The starting design is a 125-residue nanobody modelled against a DUF1659 domain-containing protein from Peptostreptococcus. Every structure here, and every gain, loss or neutral effect, is computed rather than measured.

Target sequence: MAAIEKTSLKLRLENGVDKNNKKKYATVVVNRINPQVGVEDLQAIGRAVAGLQTLNLVDMSRVETKAI

Starting nanobody: EVQLVESGGGLVQPGGSLTLSCAASGFTASKYIVAWYRQAPGKKRELVAGILAIGAEFYMDSVKGRFTISRDNAKNSVYLQMNSLRAEDTAVYYCATDPDAGGPYARPGYDKPLWGQGTLVTVSS

Numbering is sequential along each chain and follows no antibody scheme. The nanobody's CDR2 lies along a target strand, with its Phe58 between that strand and a helix. Its CDR3 covers the helix and the following loop, while framework residues Tyr37 and Leu47 meet target Leu52.

Does Ala56Met/Tyr105Leu weaken or strengthen binding? Binder Ala56 grazes target Val30 through Ile33, and Tyr105 rests on target Asp41, Ala44 and Ile45. The pair is predicted to weaken it. No reliable pose emerges, and neither mutation can be blamed individually.

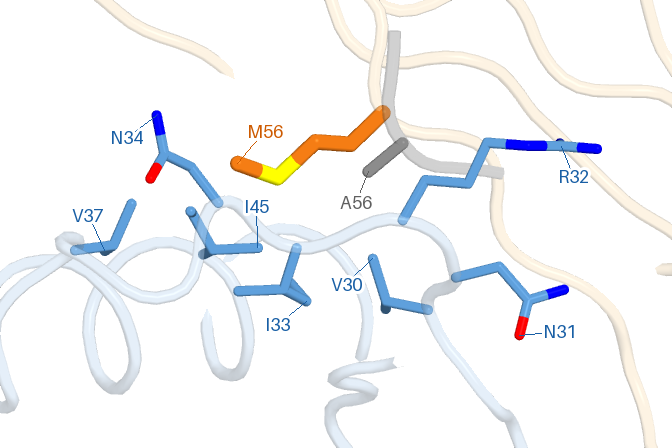
Ala56Met near target Val30 through Asn34, with the old side chain gray, the new one orange and target residues blue. Each close-up shows one of several predicted models, with close polar atoms joined by dashes; a bond that most other predictions lack is treated as absent in the text.

Does Ala56Val, at the same lightly touching position, leave binding unchanged? No, predicted binding falls sharply. The variant cannot be placed with confidence; perhaps a side chain larger than alanine crowds the target strand.

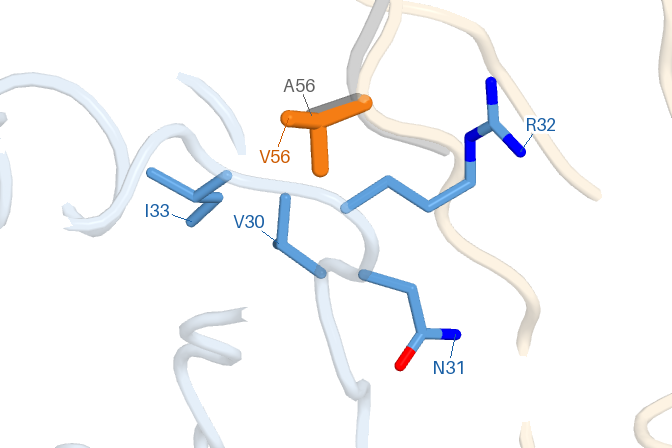
Ala56Val laid onto the earlier pose, beside target Val30 through Ile33.

What does Glu57Tyr do to complex formation? Binder Glu57 pairs backbone to backbone with target Asn31 and forms a salt bridge with target Arg32. Complex formation is predicted to be favoured, and this variant becomes the parent sequence, the base for further mutations. Tyrosine keeps the backbone hydrogen bond and lies against both residues. Here that packing may outweigh losing the salt bridge and binder Asp61's packing on target Thr27.

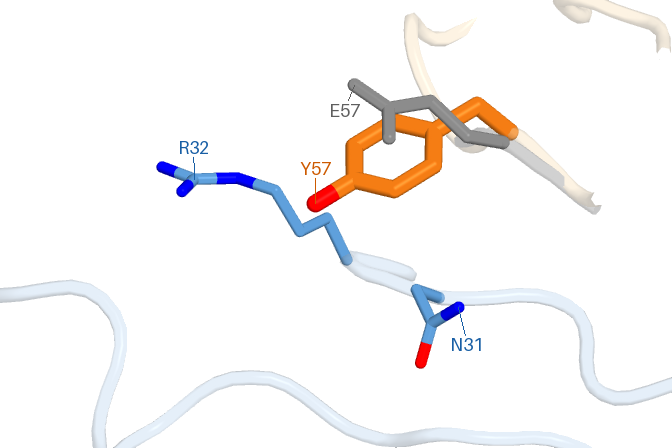
Glu57Tyr beside target Asn31 and Arg32.

Is it true that Tyr110Trp, replacing a CDR3 ring that lies on target Leu52, Gln53 and Thr54, would leave binding unaffected? Yes, predicted binding is essentially unaffected, and the parent sequence stays. Tryptophan touches only target Leu52, and binder Arg107 and Pro108 each lose some packing, so these contacts seem dispensable in this parent sequence.

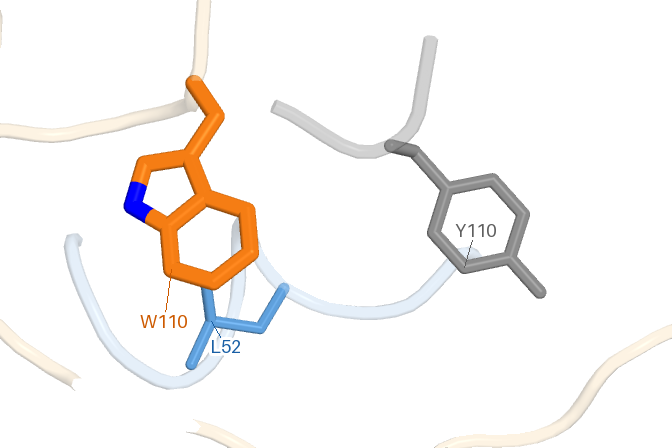
Tyr110Trp beside target Leu52, with the old binder laid onto the new pose.

Should I expect Ala35Leu/Tyr57Val to boost binding? Binder Ala35, in CDR1, just reaches target Leu52, while Tyr57 lies on target Asn31 and Arg32. No, expect a steep decline, with no dependable pose. Leucine may crowd the interface and valine may cover too little, but their effects cannot be separated.

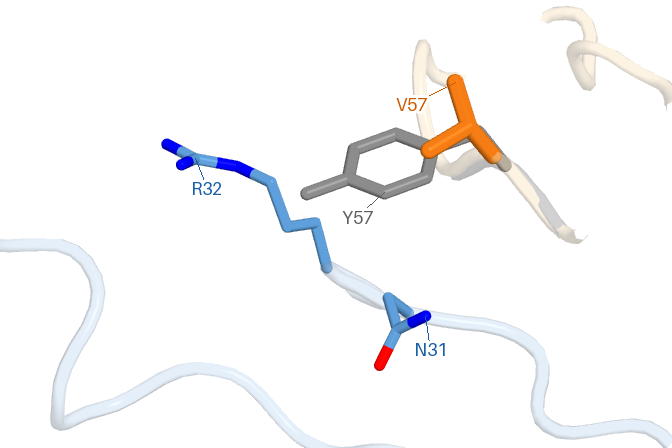
Tyr57Val laid onto the earlier pose, beside target Asn31 and Arg32.

Does Arg107Asn weaken or strengthen binding? Binder Arg107 rests on target Ala48, Gly51 and Leu52 and hydrogen bonds to the Gly51 backbone. Predicted binding is steady, and the mutation is not kept. Asparagine touches target Ala48 and Gly51 and bonds to the Ala48 backbone, plausibly an even trade.

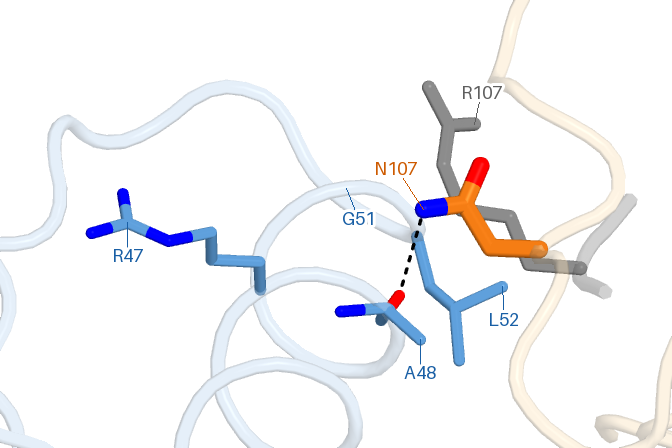
Arg107Asn beside target Arg47, Ala48, Gly51 and Leu52.

Does Tyr57Thr, removing the ring that covers target Asn31 and Arg32, leave binding unchanged? No, computed binding goes down. Threonine keeps only the backbone bond to Asn31, and binder Pro108 slips off target Leu52. The short side chain probably cannot reach target Arg32.

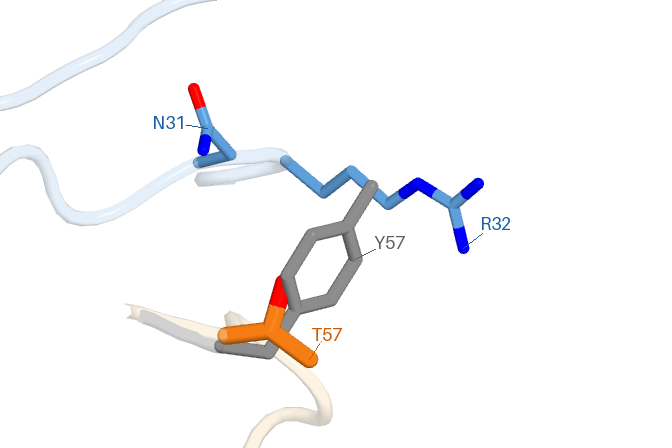
Tyr57Thr beside target Asn31 and Arg32.

How does Tyr110Asn, taking the ring away from target Leu52, Gln53 and Thr54, affect complex formation? It is predicted to leave it about the same, and tyrosine stays. Asparagine makes no lasting contact, and binder Tyr105 and Pro108 lose some packing. The contacts do not explain why this costs so little.

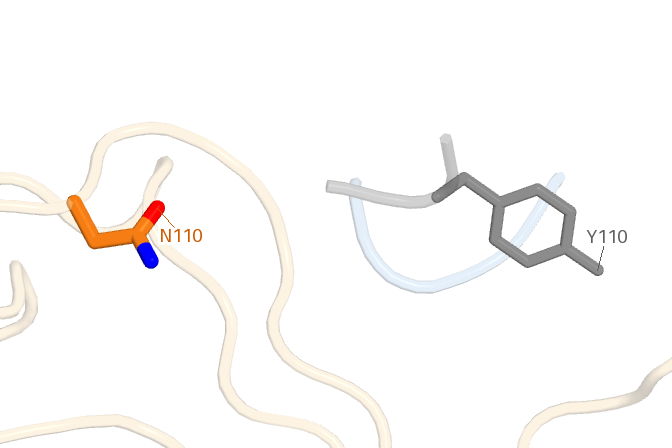
Tyr110Asn with the old binder laid onto the new pose and no target residue near enough to draw.

Is it true that Phe58Ala would leave binding unaffected? Binder Phe58 sits among target Val28, Val30, Val49 and Leu52. No, binding is predicted to drop steeply, and no reliable pose is found. A methyl group presumably leaves this hydrophobic patch poorly covered.

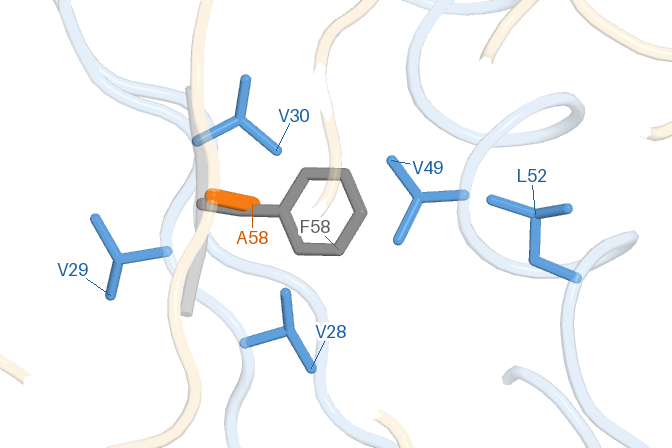
Phe58Ala among target Val28, Val30, Val49 and Leu52.

Should I expect Phe58Tyr, adding a hydroxyl to the ring in that same patch, to boost binding? No, expect a large decline. The pose is uncertain, but burying a polar group among valines and leucine is likely to be costly.

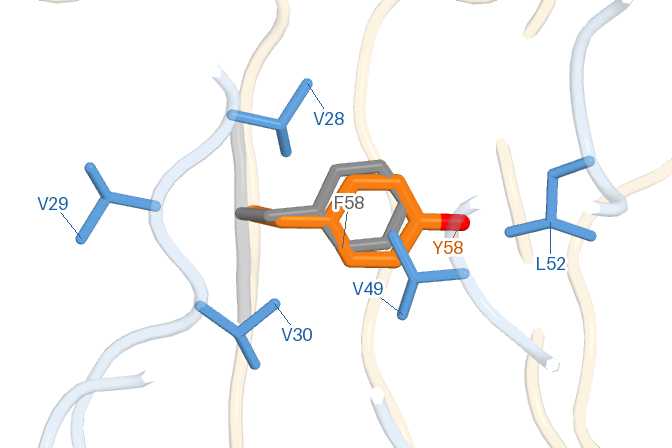
Phe58Tyr laid onto the earlier pose, among target Val28, Val30, Val49 and Leu52.

Does Leu52Trp, at the binder's CDR2 leucine that touches target Ile45, weaken or strengthen binding? It greatly weakens predicted binding and leaves no trustworthy pose. The indole may be too bulky to fit against the helix.

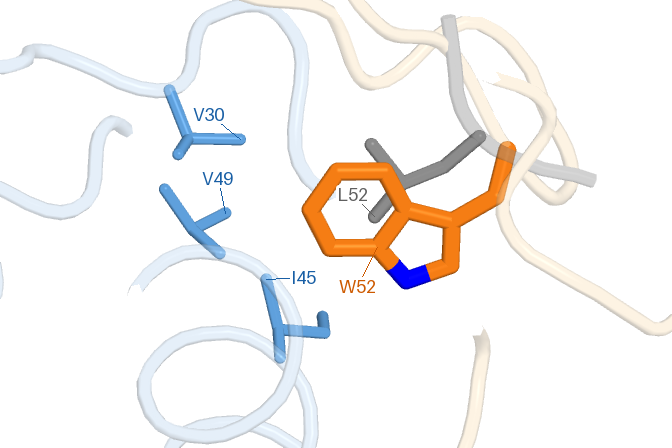
Binder Leu52Trp beside target Val30, Ile45 and Val49.

Does Arg107Ser, shortening the side chain that lies on target Ala48, Gly51 and Leu52, leave binding unchanged? Yes, modelled binding is about unchanged, and arginine stays. Serine has no persistent target contact, which suggests that this side chain contributes little.

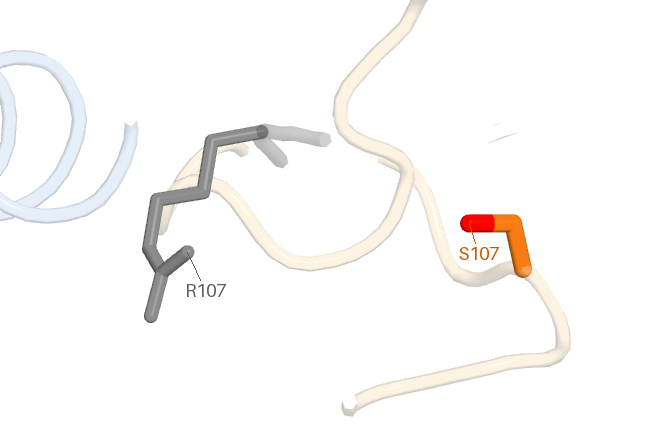
Arg107Ser with the old binder laid onto the new pose and no target residue near enough to draw.

What does Phe58Met do to complex formation, given the ring's contacts with target Val28, Val30, Val49 and Leu52? Complex formation is predicted to be strongly disfavoured. Methionine still reaches the valines, but both this position and binder Pro108 lose target Leu52. Covering that leucine may therefore matter.

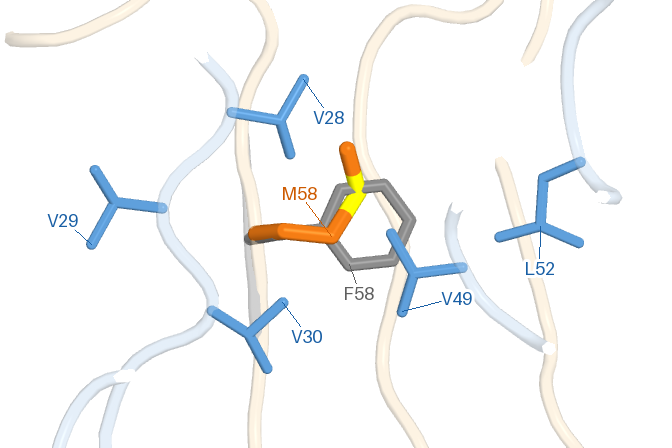
Phe58Met among target Val28, Val30, Val49 and Leu52.

Is it true that Phe58Ala/Pro113Leu would leave binding unaffected? Binder Phe58 fills the hydrophobic patch, whereas Pro113, in CDR3, has no stable target contact. No, predicted binding rises, and this variant becomes the parent sequence.

Ala58 touches only target Val49, and Leu113 brushes target Leu52. Binder Ile33, Ala35 and Ile54 gain packing on target Ala48, Leu52 and Ile45 respectively, while binder Leu52, Tyr57 and Arg107 lose some. Since Phe58Ala alone fares badly, Pro113Leu makes the difference alongside alanine, although its effect alone is untested. It may reshape CDR3 and let the helix settle closer once the ring is gone.

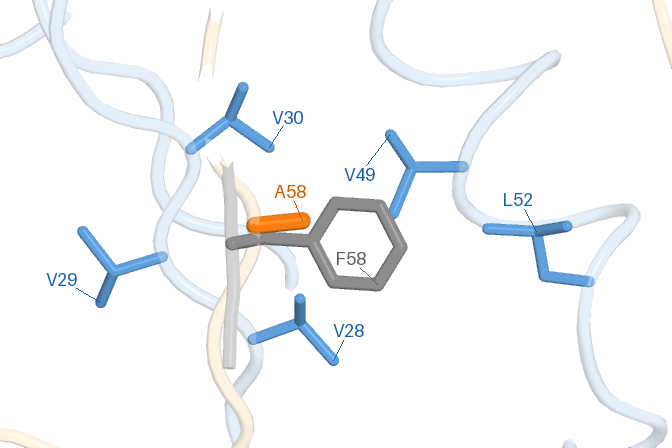
Phe58Ala in the double variant, among target Val28, Val30, Val49 and Leu52.

Should I expect Tyr110Ser to boost binding? Binder Tyr110 now has a backbone hydrogen bond with target Gly51, besides lying on target Leu52, Gln53 and Thr54. No, expect a large decline. Serine holds no contact, binder Ala35 leaves target Leu52, and Pro108 leaves target Ala48. Binder Leu52 regains target Ile45 and Arg107 moves away from the like charge of target Arg47, evidently without compensating. Given the earlier tolerance of asparagine, the ring may matter more in this rearranged interface.

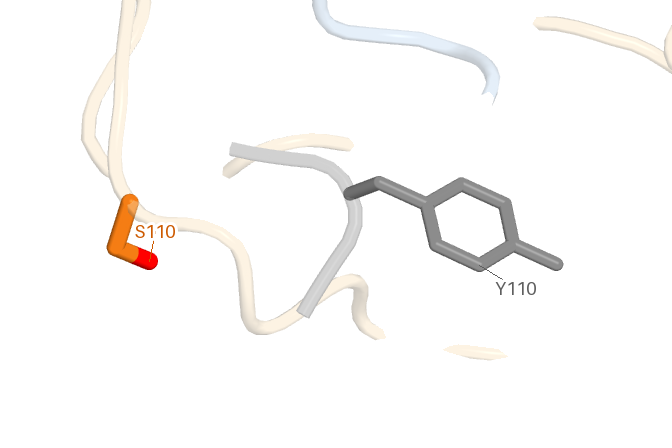
Tyr110Ser with the old binder laid onto the new pose and no target residue near enough to draw.

Does Tyr59Met, at a CDR2 residue whose backbone pairs with target Val29, weaken or strengthen binding? Neither; predicted binding is steady, and tyrosine stays. The backbone bond persists, while binder Leu52 and Tyr57 regain packing on target Ile45 and Asn31 respectively. This position seems to act mainly through its backbone.

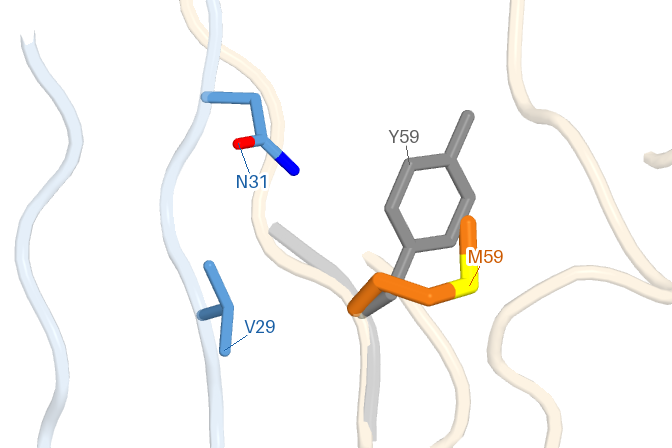
Tyr59Met beside target Val29 and Asn31.

Does Tyr57Glu leave binding unchanged? Binder Tyr57 pairs with the backbone of target Asn31, and both touches and hydrogen bonds to target Arg32. No, predicted binding goes up, and the mutation is kept. Glutamate retains the backbone bond and Arg32 packing and adds a salt bridge. Binder Leu52 returns to target Ile45, and Arg107 no longer brings its charge close to target Arg47. The earlier preference thus reverses, perhaps because tyrosine has already lost its Asn31 packing in this parent sequence.

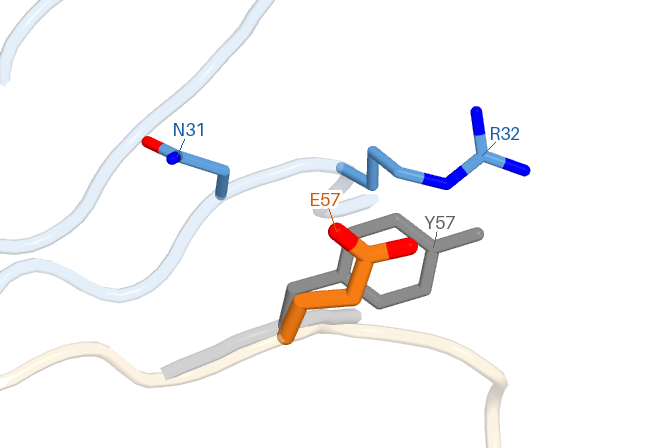
Tyr57Glu beside target Asn31 and Arg32.

The best design overall differs from the start only by Phe58Ala/Pro113Leu, since position 57 is glutamate again, and it is predicted to bind far better.

Final nanobody: EVQLVESGGGLVQPGGSLTLSCAASGFTASKYIVAWYRQAPGKKRELVAGILAIGAEAYMDSVKGRFTISRDNAKNSVYLQMNSLRAEDTAVYYCATDPDAGGPYARPGYDKLLWGQGTLVTVSS

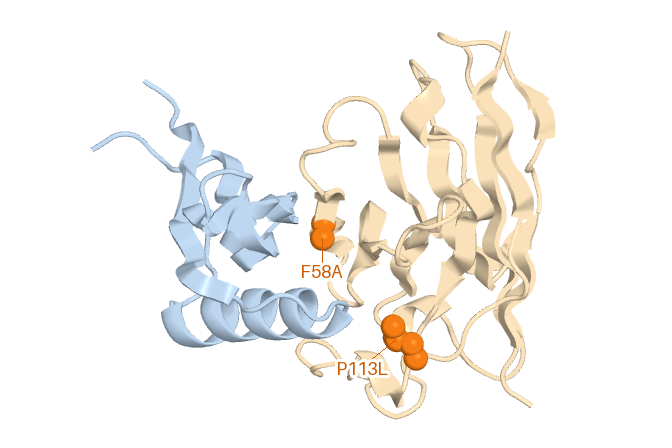
The final complex, with the target pale blue, the binder pale orange and the Phe58Ala/Pro113Leu side chains as orange spheres.

What does this target want from a binder? The predictions favour close hydrophobic cover of its helix, especially target Ile45, Ala48, Val49 and Leu52, supplied by binder Ile33, Ala35, Leu47, Leu52, Ile54, Tyr105 and Pro108. They also favour backbone pairing from binder positions 57, 59 and 61 to target Asn31, Val29 and Thr27. Binder position 57 does best with a side chain that reaches target Arg32, glutamate in the final setting. Ala58 is favoured together with Leu113, and that pairing appears to need Tyr110 against the end of the helix. With Pro113, phenylalanine is the best residue tried at 58. Binder positions 59 and 107 tolerate the substitutions tried.

The predictions argue against enlarging binder Ala56 or Leu52, putting tyrosine at 58 or a short side chain at 57, and assuming that a preference in one parent sequence carries over to another.